# Side-chain substitutions in a minibinder against Tn554 transposase A

The target is the core-binding (CB) domain of transposase A from transposon Tn554 of Staphylococcus aureus.

Target sequence: YQLIEPVMKFIKYLDNTGKSPNTIKAYCYHLKLLYEFMEQRGVILNDINFELLADFVGWLRYPSASNVIDLQSKKAIREETTVNTILNVVMSFLDYLS

Starting binder sequence: SIRRAFFRLFRRAFREAGFERVSEEIAKLGYLQFILEKRARGRAGELPSRREVARIILLVLERFDPELARRRSRALRRIIRQ

The two are predicted to dock like this:
């Protein structure tokens, strides 16, 4: 696999600062979700703005496309605590890139 | 730290504007907006100001709860003008 360069640099940084392999694996999985979202929206990292991040949070809870979204009172796929954990990883990643 | 300073100011401004509770998601989205703005202006690493945080609270609320944003915008804008 060819990894995304900003993610590869961040992973090396996490390793160099003493993060465990399990922690790094979890970070990679959460960042993969961000990149899956960006792919579905046809955007790149530099396009990320507040509206896209807000949409990402909604996507984490209801990842179905809008044409397949059930508007009835369906339960979110991911719990609030899981969404917050993913956002912590995204915050750390964007802090690193800053 | 910059992250800690941001969340402290965010929670304080949120309470001063009359909100009883702050969603962690809203606060984290506010932080992400803050770092994106600083990066775009070449000011990464600068500490947040009370004015900046109040403006970001208004921005986030306009997206997620526009009725609440309208009710509290005067209080938030007062902080922004300081």

Every structure and every effect on binding described here is computed from a model of the complex, not measured.

## Along the binder's second helix

The first design, E24K, leaves predicted binding about where it was. Glu24, in the binder's second helix, forms a hydrogen bond to the target's Asn84, which the lysine only grazes. Meanwhile the binder's Lys28 gains a hydrogen bond to Asn84, and its Ala44 loses contact with the target's Ser98. Since even a charge reversal makes little difference, the glutamate probably contributes little. The starting sequence remains the best design so far.

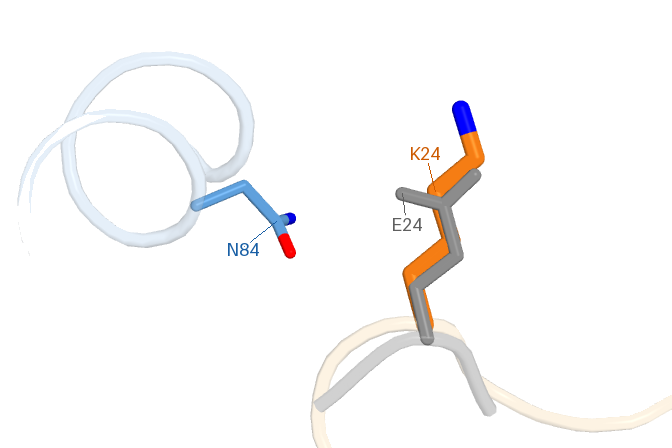
E24K beside the target's Asn84, with the old side chain in gray, the new one in orange and the target in blue. Here and below, any dashes link polar atoms that lie close in one sampled model; the text counts only contacts that most of the models share.

Y31K, further along the same helix, is a large predicted loss. The binder's Tyr31 rests against the target's Met91 and Asp95 and also hydrogen-bonds to Asp95. A lysine might seem a natural partner for that aspartate, but with it the binder can no longer be placed reliably on the target. A flexible, charged chain apparently cannot replace a flat ring with a polar tip, and the tyrosine stays.

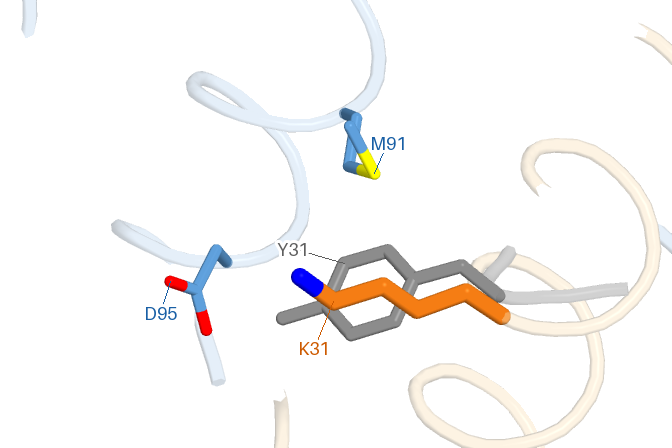
Y31K, shown with Met91 and Asp95 of the target.

The design carrying R39W is a poorer predicted binder than the start. Arg39, near the end of the binder's second helix, only skims the target's Asn46, Leu97 and Ser98. Tryptophan settles against Ser98, but at the other end of the helix the binder's Glu24 loses its hydrogen bond to the target's Asn84. A small polar serine probably offers too little surface to reward such a large ring.

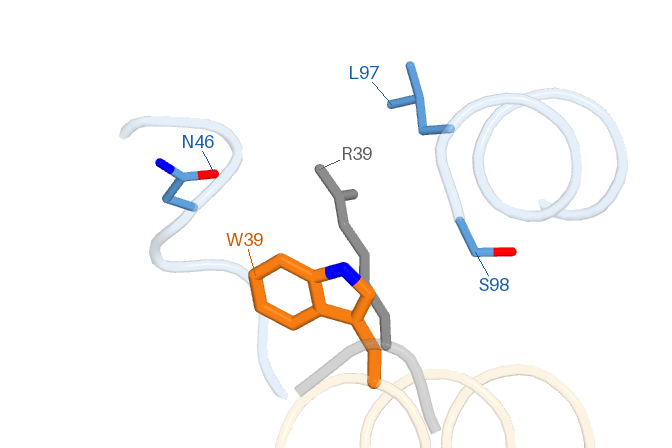
R39W near the target's Asn46, Leu97 and Ser98.

E25I, early in the second helix, is favored by the calculation. The binder's Glu25 forms a salt bridge with the target's Arg61, but it also lies close to the negative charge of the target's Glu80. Isoleucine gives up the salt bridge and lies against the target's Val57, Glu80, Val83 and Leu87. Its backbone hydrogen-bonds to the target's Asn84, and the binder's Lys28 gains a bond to that residue too.

A salt bridge has to be weighed with its surroundings, and here a like charge and nonpolar neighbors seem to cost the glutamate more than it earns. E25I becomes the best design so far and is carried forward.

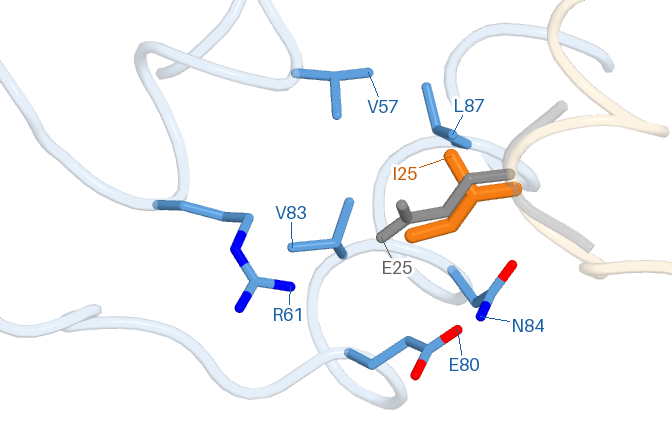
E25I among the target's Val57, Arg61, Glu80, Val83, Asn84 and Leu87.

## The nonpolar face and its polar borders

F64G, in the binder's third helix, is expected to hurt the E25I design. Phe64 covers the target's Phe50 and Ala54, whereas glycine keeps no lasting contact with the target. The uncovered nonpolar surface is a likely cause, and the flexibility of glycine may also loosen the helix.

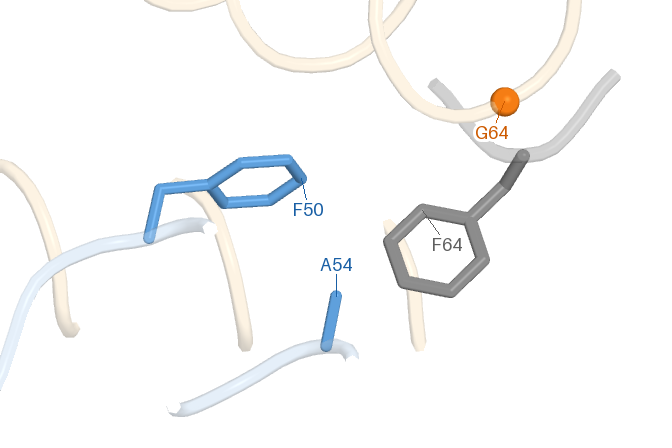
F64G with the target's Phe50 and Ala54.

Back in the second helix, L32Q is strongly disfavored by the calculation. The binder's Leu32 nestles among the target's Leu53, Met91 and Leu94, and with glutamine the model finds no dependable arrangement of the complex. Glutamine is not far from leucine in size, but its amide needs hydrogen-bond partners that these side chains are poorly equipped to supply. Burying it is probably costly.

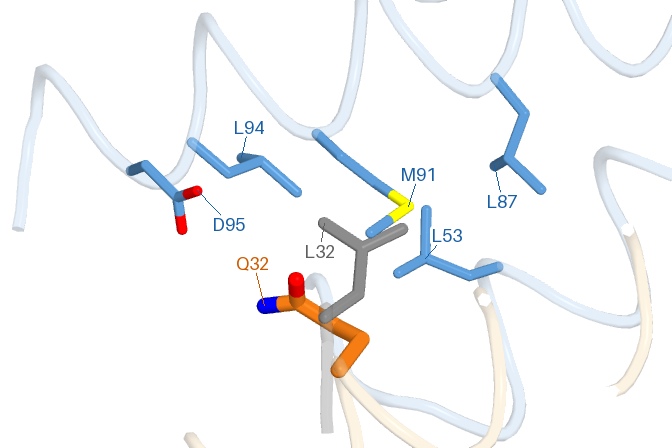
L32Q amid the target's Leu53, Leu87, Met91, Leu94 and Asp95.

With E24D, the calculation sees essentially no change. In the best design so far, the binder's Glu24 makes only glancing contact with the target's Asn84, and the shorter aspartate does the same. Together with the lysine result, this suggests a position that cares little about length or charge. Glu24 is retained.

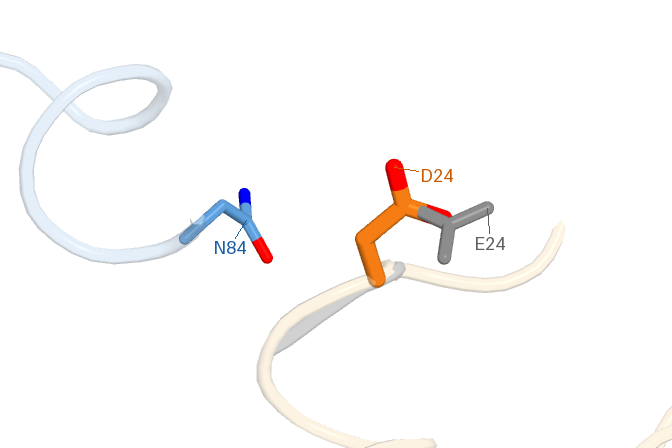
E24D next to Asn84 of the target.

R63N, in the third helix, brings a predicted loss. The binder's Arg63 lays its long chain across the target's Phe50 and Ala54 and forms salt bridges with the target's Glu51 and Asp55. Asparagine keeps only the Phe50 contact, and the binder's neighboring Phe64 also comes away from Ala54. Arginine appears to suit this spot because it can cross a nonpolar patch and bring a positive charge to the acids beside it, which a short, neutral amide cannot do.

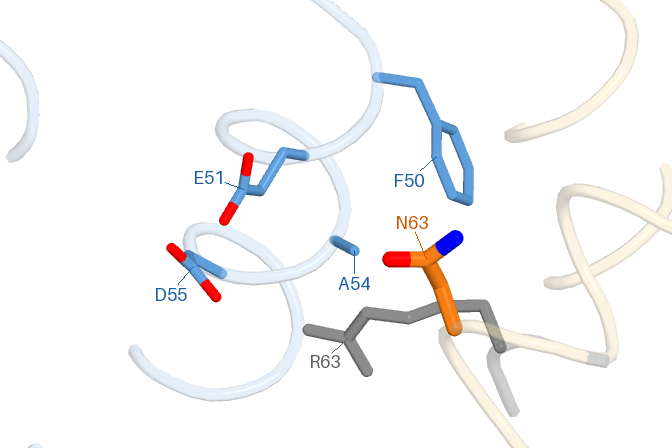
R63N facing the target's Phe50, Glu51, Ala54 and Asp55.

The design with L32W is expected to be a much weaker binder than E25I alone. Where the binder's leucine fits against the target's Leu53, Met91 and Leu94, tryptophan leaves the placement of the whole binder uncertain. Hydrophobic character is evidently not enough, and the rigid double ring is probably too large for the space.

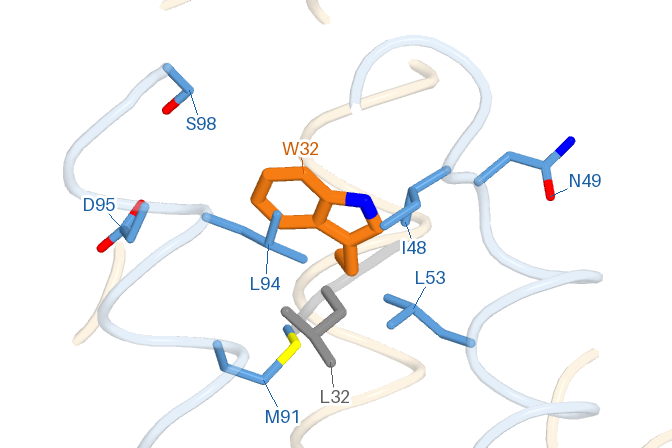
L32W with the target's Ile48, Asn49, Leu53, Met91, Leu94, Asp95 and Ser98.

L32F puts a smaller aromatic ring at the same binder position and is also a large predicted loss. Leucine's contacts again give way to a complex too uncertain to interpret. Phenylalanine often passes as a conservative replacement for leucine, but it is longer and flat, and this site seems sensitive to shape as well as polarity. Leu32 stays.

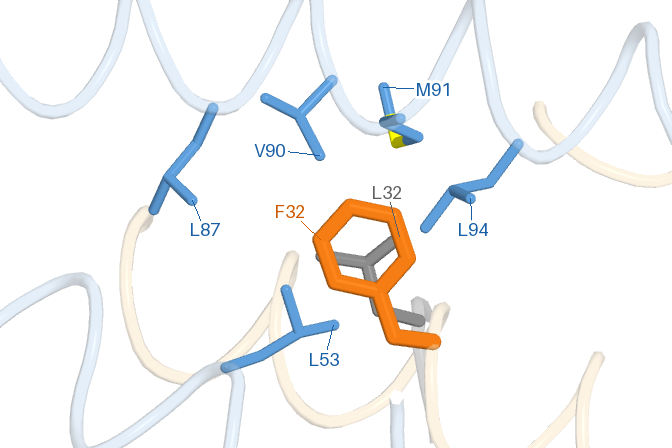
L32F surrounded by the target's Leu53, Leu87, Val90, Met91 and Leu94.

## Around the edges of the interface

I26Q, in the second helix, yields a better predicted binder. Neither the binder's Ile26 nor the glutamine that replaces it is in sustained contact with the target, so the contacts do not explain the result. An effect on the binder's own helix or surface is possible, but that is conjecture. The best design so far is now E25I+I26Q.

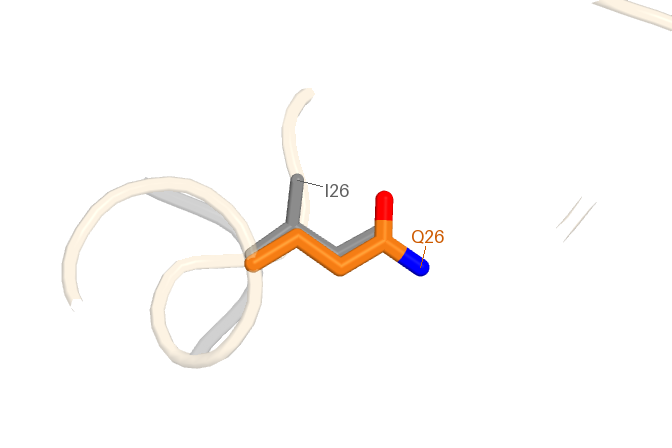
I26Q, with no target residue near enough to be drawn.

On that background, F7Y in the first helix is disfavored by the calculation. The binder's Phe7 leans on the target's Met91, while tyrosine hardly reaches it. The only chemical difference is a hydroxyl group, whose need for room or for water may draw the ring away from the methionine.

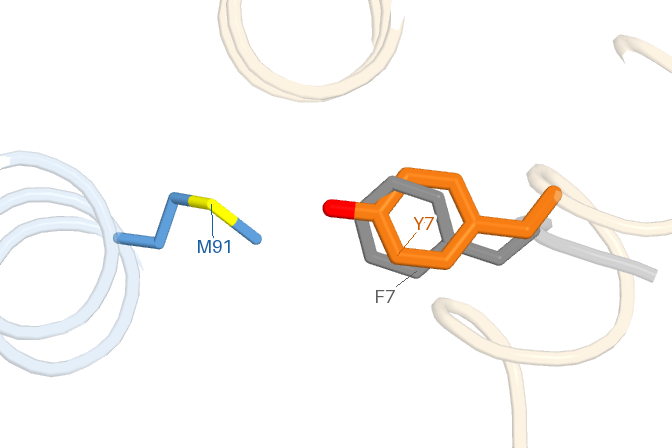
F7Y alongside the target's Met91.

L59W, in the third helix, is expected to hurt. The binder's Leu59 sits against the target's Phe50, and so does the tryptophan, leaving no clear explanation in the contacts. The larger ring finds no new partner and may simply be harder to accommodate. E25I+I26Q remains the best design so far.

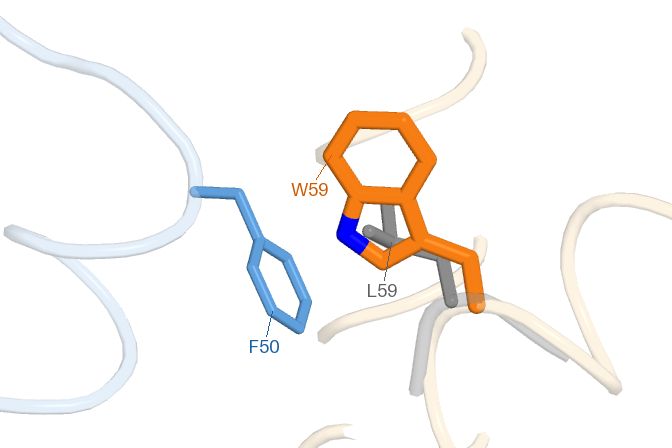
L59W beside Phe50 of the target.

## Facing the target helix from Glu80 to Asp95

K28Q, in the binder's second helix, makes a far poorer predicted binder. Lys28 hydrogen-bonds to the target's Asn84 and Asn88, while its chain runs over the target's Leu87 and Met91. Glutamine keeps those nonpolar contacts, rests against Asn84 and bonds to its backbone, but it has no bond to Asn88.

Elsewhere, the binder's Arg3 loses its salt bridge to the target's Asp95, and its Ile25 leaves Leu87. A new contact between the binder's Arg39 and the target's Ser98 does not compensate. Position 28 seems to need the reach to bond with Asn88, a positive charge, or both.

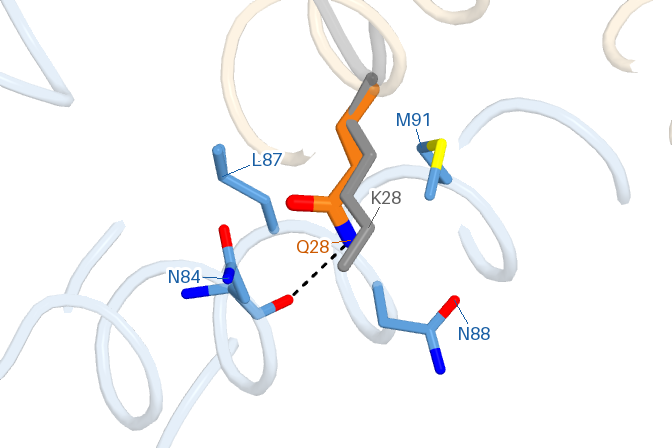
K28Q with the target's Asn84, Leu87, Asn88 and Met91.

L32R is a predicted loss against the best design so far. Arginine keeps leucine's contacts with the target's Leu53, Met91 and Leu94, but not the one with Val90. The binder's Ile25 and Leu29 gain contacts with the target's Asn84 and Leu87, respectively. In the binder's first helix, however, Arg3 and Phe7 lose touch with Met91, and Arg3 gives up its salt bridge to the target's Asp95.

The penalty is milder than those of glutamine and the aromatic rings, although those designs lack I26Q. Arginine's flexible hydrocarbon stem may partly imitate leucine while letting its charged end avoid burial. Leucine is still preferred and is kept.

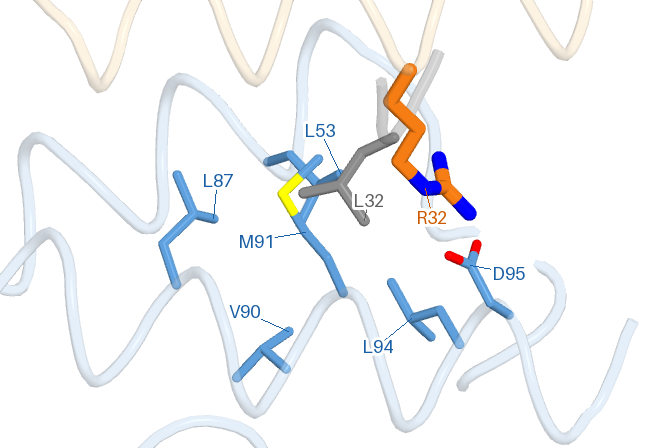
L32R among the target's Leu53, Leu87, Val90, Met91, Leu94 and Asp95.

The design with K28R is expected to be a stronger binder. Like lysine, the binder's Arg28 hydrogen-bonds to the target's Asn88 and lies over its Leu87 and Met91. It rests against the target's Asn84 without bonding to it, while the binder's Ile25 gains a backbone hydrogen bond to Asn84 and loses its contact with Leu87.

Lysine and arginine share the positive charge and the Asn88 bond that glutamine lacks, and arginine's broader tip may fit this surface better. The substitution is carried forward, making E25I+I26Q+K28R the best design so far.

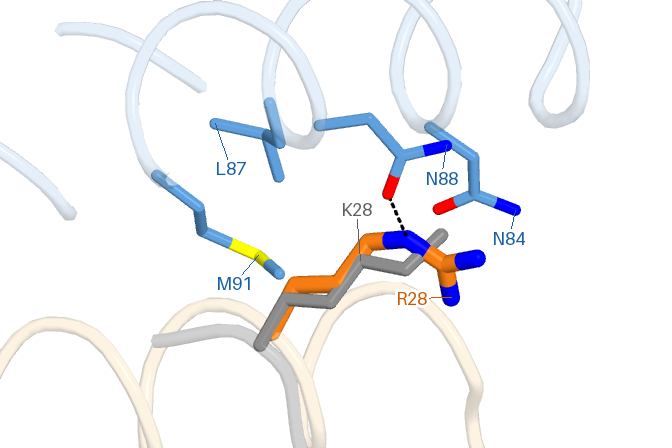
K28R against the target's Asn84, Leu87, Asn88 and Met91.

I25T is roughly neutral in the calculation. The binder's Ile25 contacts the target's Val57, Glu80 and Val83. Threonine keeps the Val57 contact and the backbone bond to the target's Asn84, and trades the remaining packing for hydrogen bonds to Glu80 and Asn84. Since a small polar residue does about as well as isoleucine, the predicted gain from E25I may owe more to removing the negative charge than to adding nonpolar surface. Ile25 is retained.

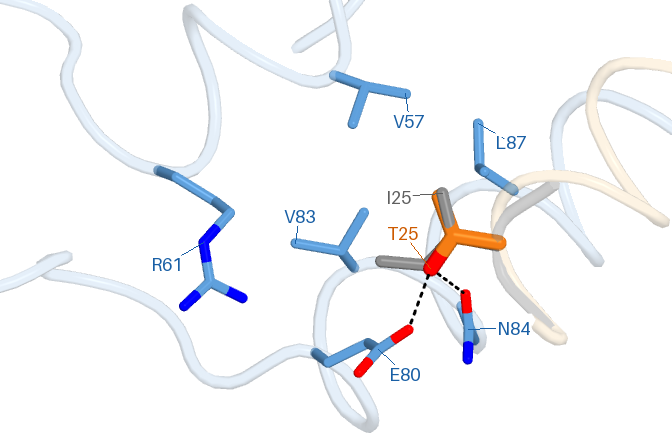
I25T with the target's Val57, Arg61, Glu80, Val83, Asn84 and Leu87.

## The interface as a whole

The best design overall is E25I+I26Q+K28R, a far better predicted binder than the start, with a confidently modelled interface.

Final binder sequence: SIRRAFFRLFRRAFREAGFERVSEIQARLGYLQFILEKRARGRAGELPSRREVARIILLVLERFDPELARRRSRALRRIIRQ

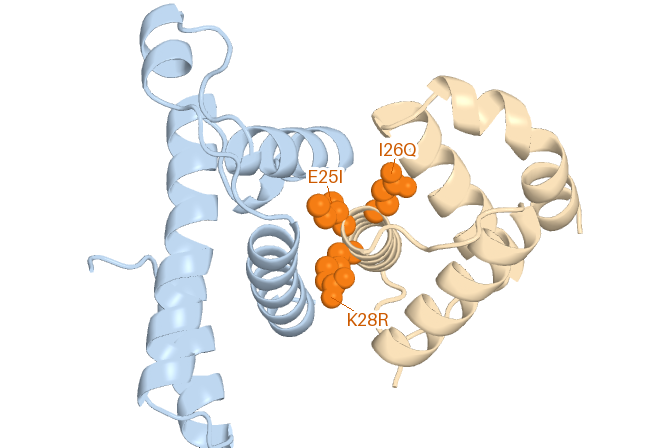
The whole final complex, with the target in pale blue, the binder in pale orange and the side chains that differ from the start as orange spheres.

The predictions favor a binder whose second helix carries the interface through positions 28, 31 and 32. At 32 they favor leucine, fitted among the target's Leu53, Val90, Met91 and Leu94, over the polar, charged and aromatic alternatives tried. At 31 they favor tyrosine, which combines contact with the target's Met91 and a hydrogen bond to its Asp95. At 28 they favor a long, positive side chain that bonds to the target's Asn88, with arginine ahead of lysine. Binder position 25, near the target's Glu80, does better with uncharged isoleucine or threonine than with an acid.

The other helices support this center. The calculation prefers to keep the binder's Phe7 against the target's Met91, its Leu59 and Phe64 over the target's Phe50 and Ala54, and its Arg63 paired with the target's Glu51 and Asp55. Binder position 24 tolerates either charge, and glutamine is favored over isoleucine at 26 without a lasting contact of its own.

The predictions argue against enlarging the side chains at binder positions 7, 32 and 59, placing tryptophan at 39, or shortening those at 28, 63 and 64. They favor nonpolar groups that match the space available, bordered by charges that suit all their neighbors on the target.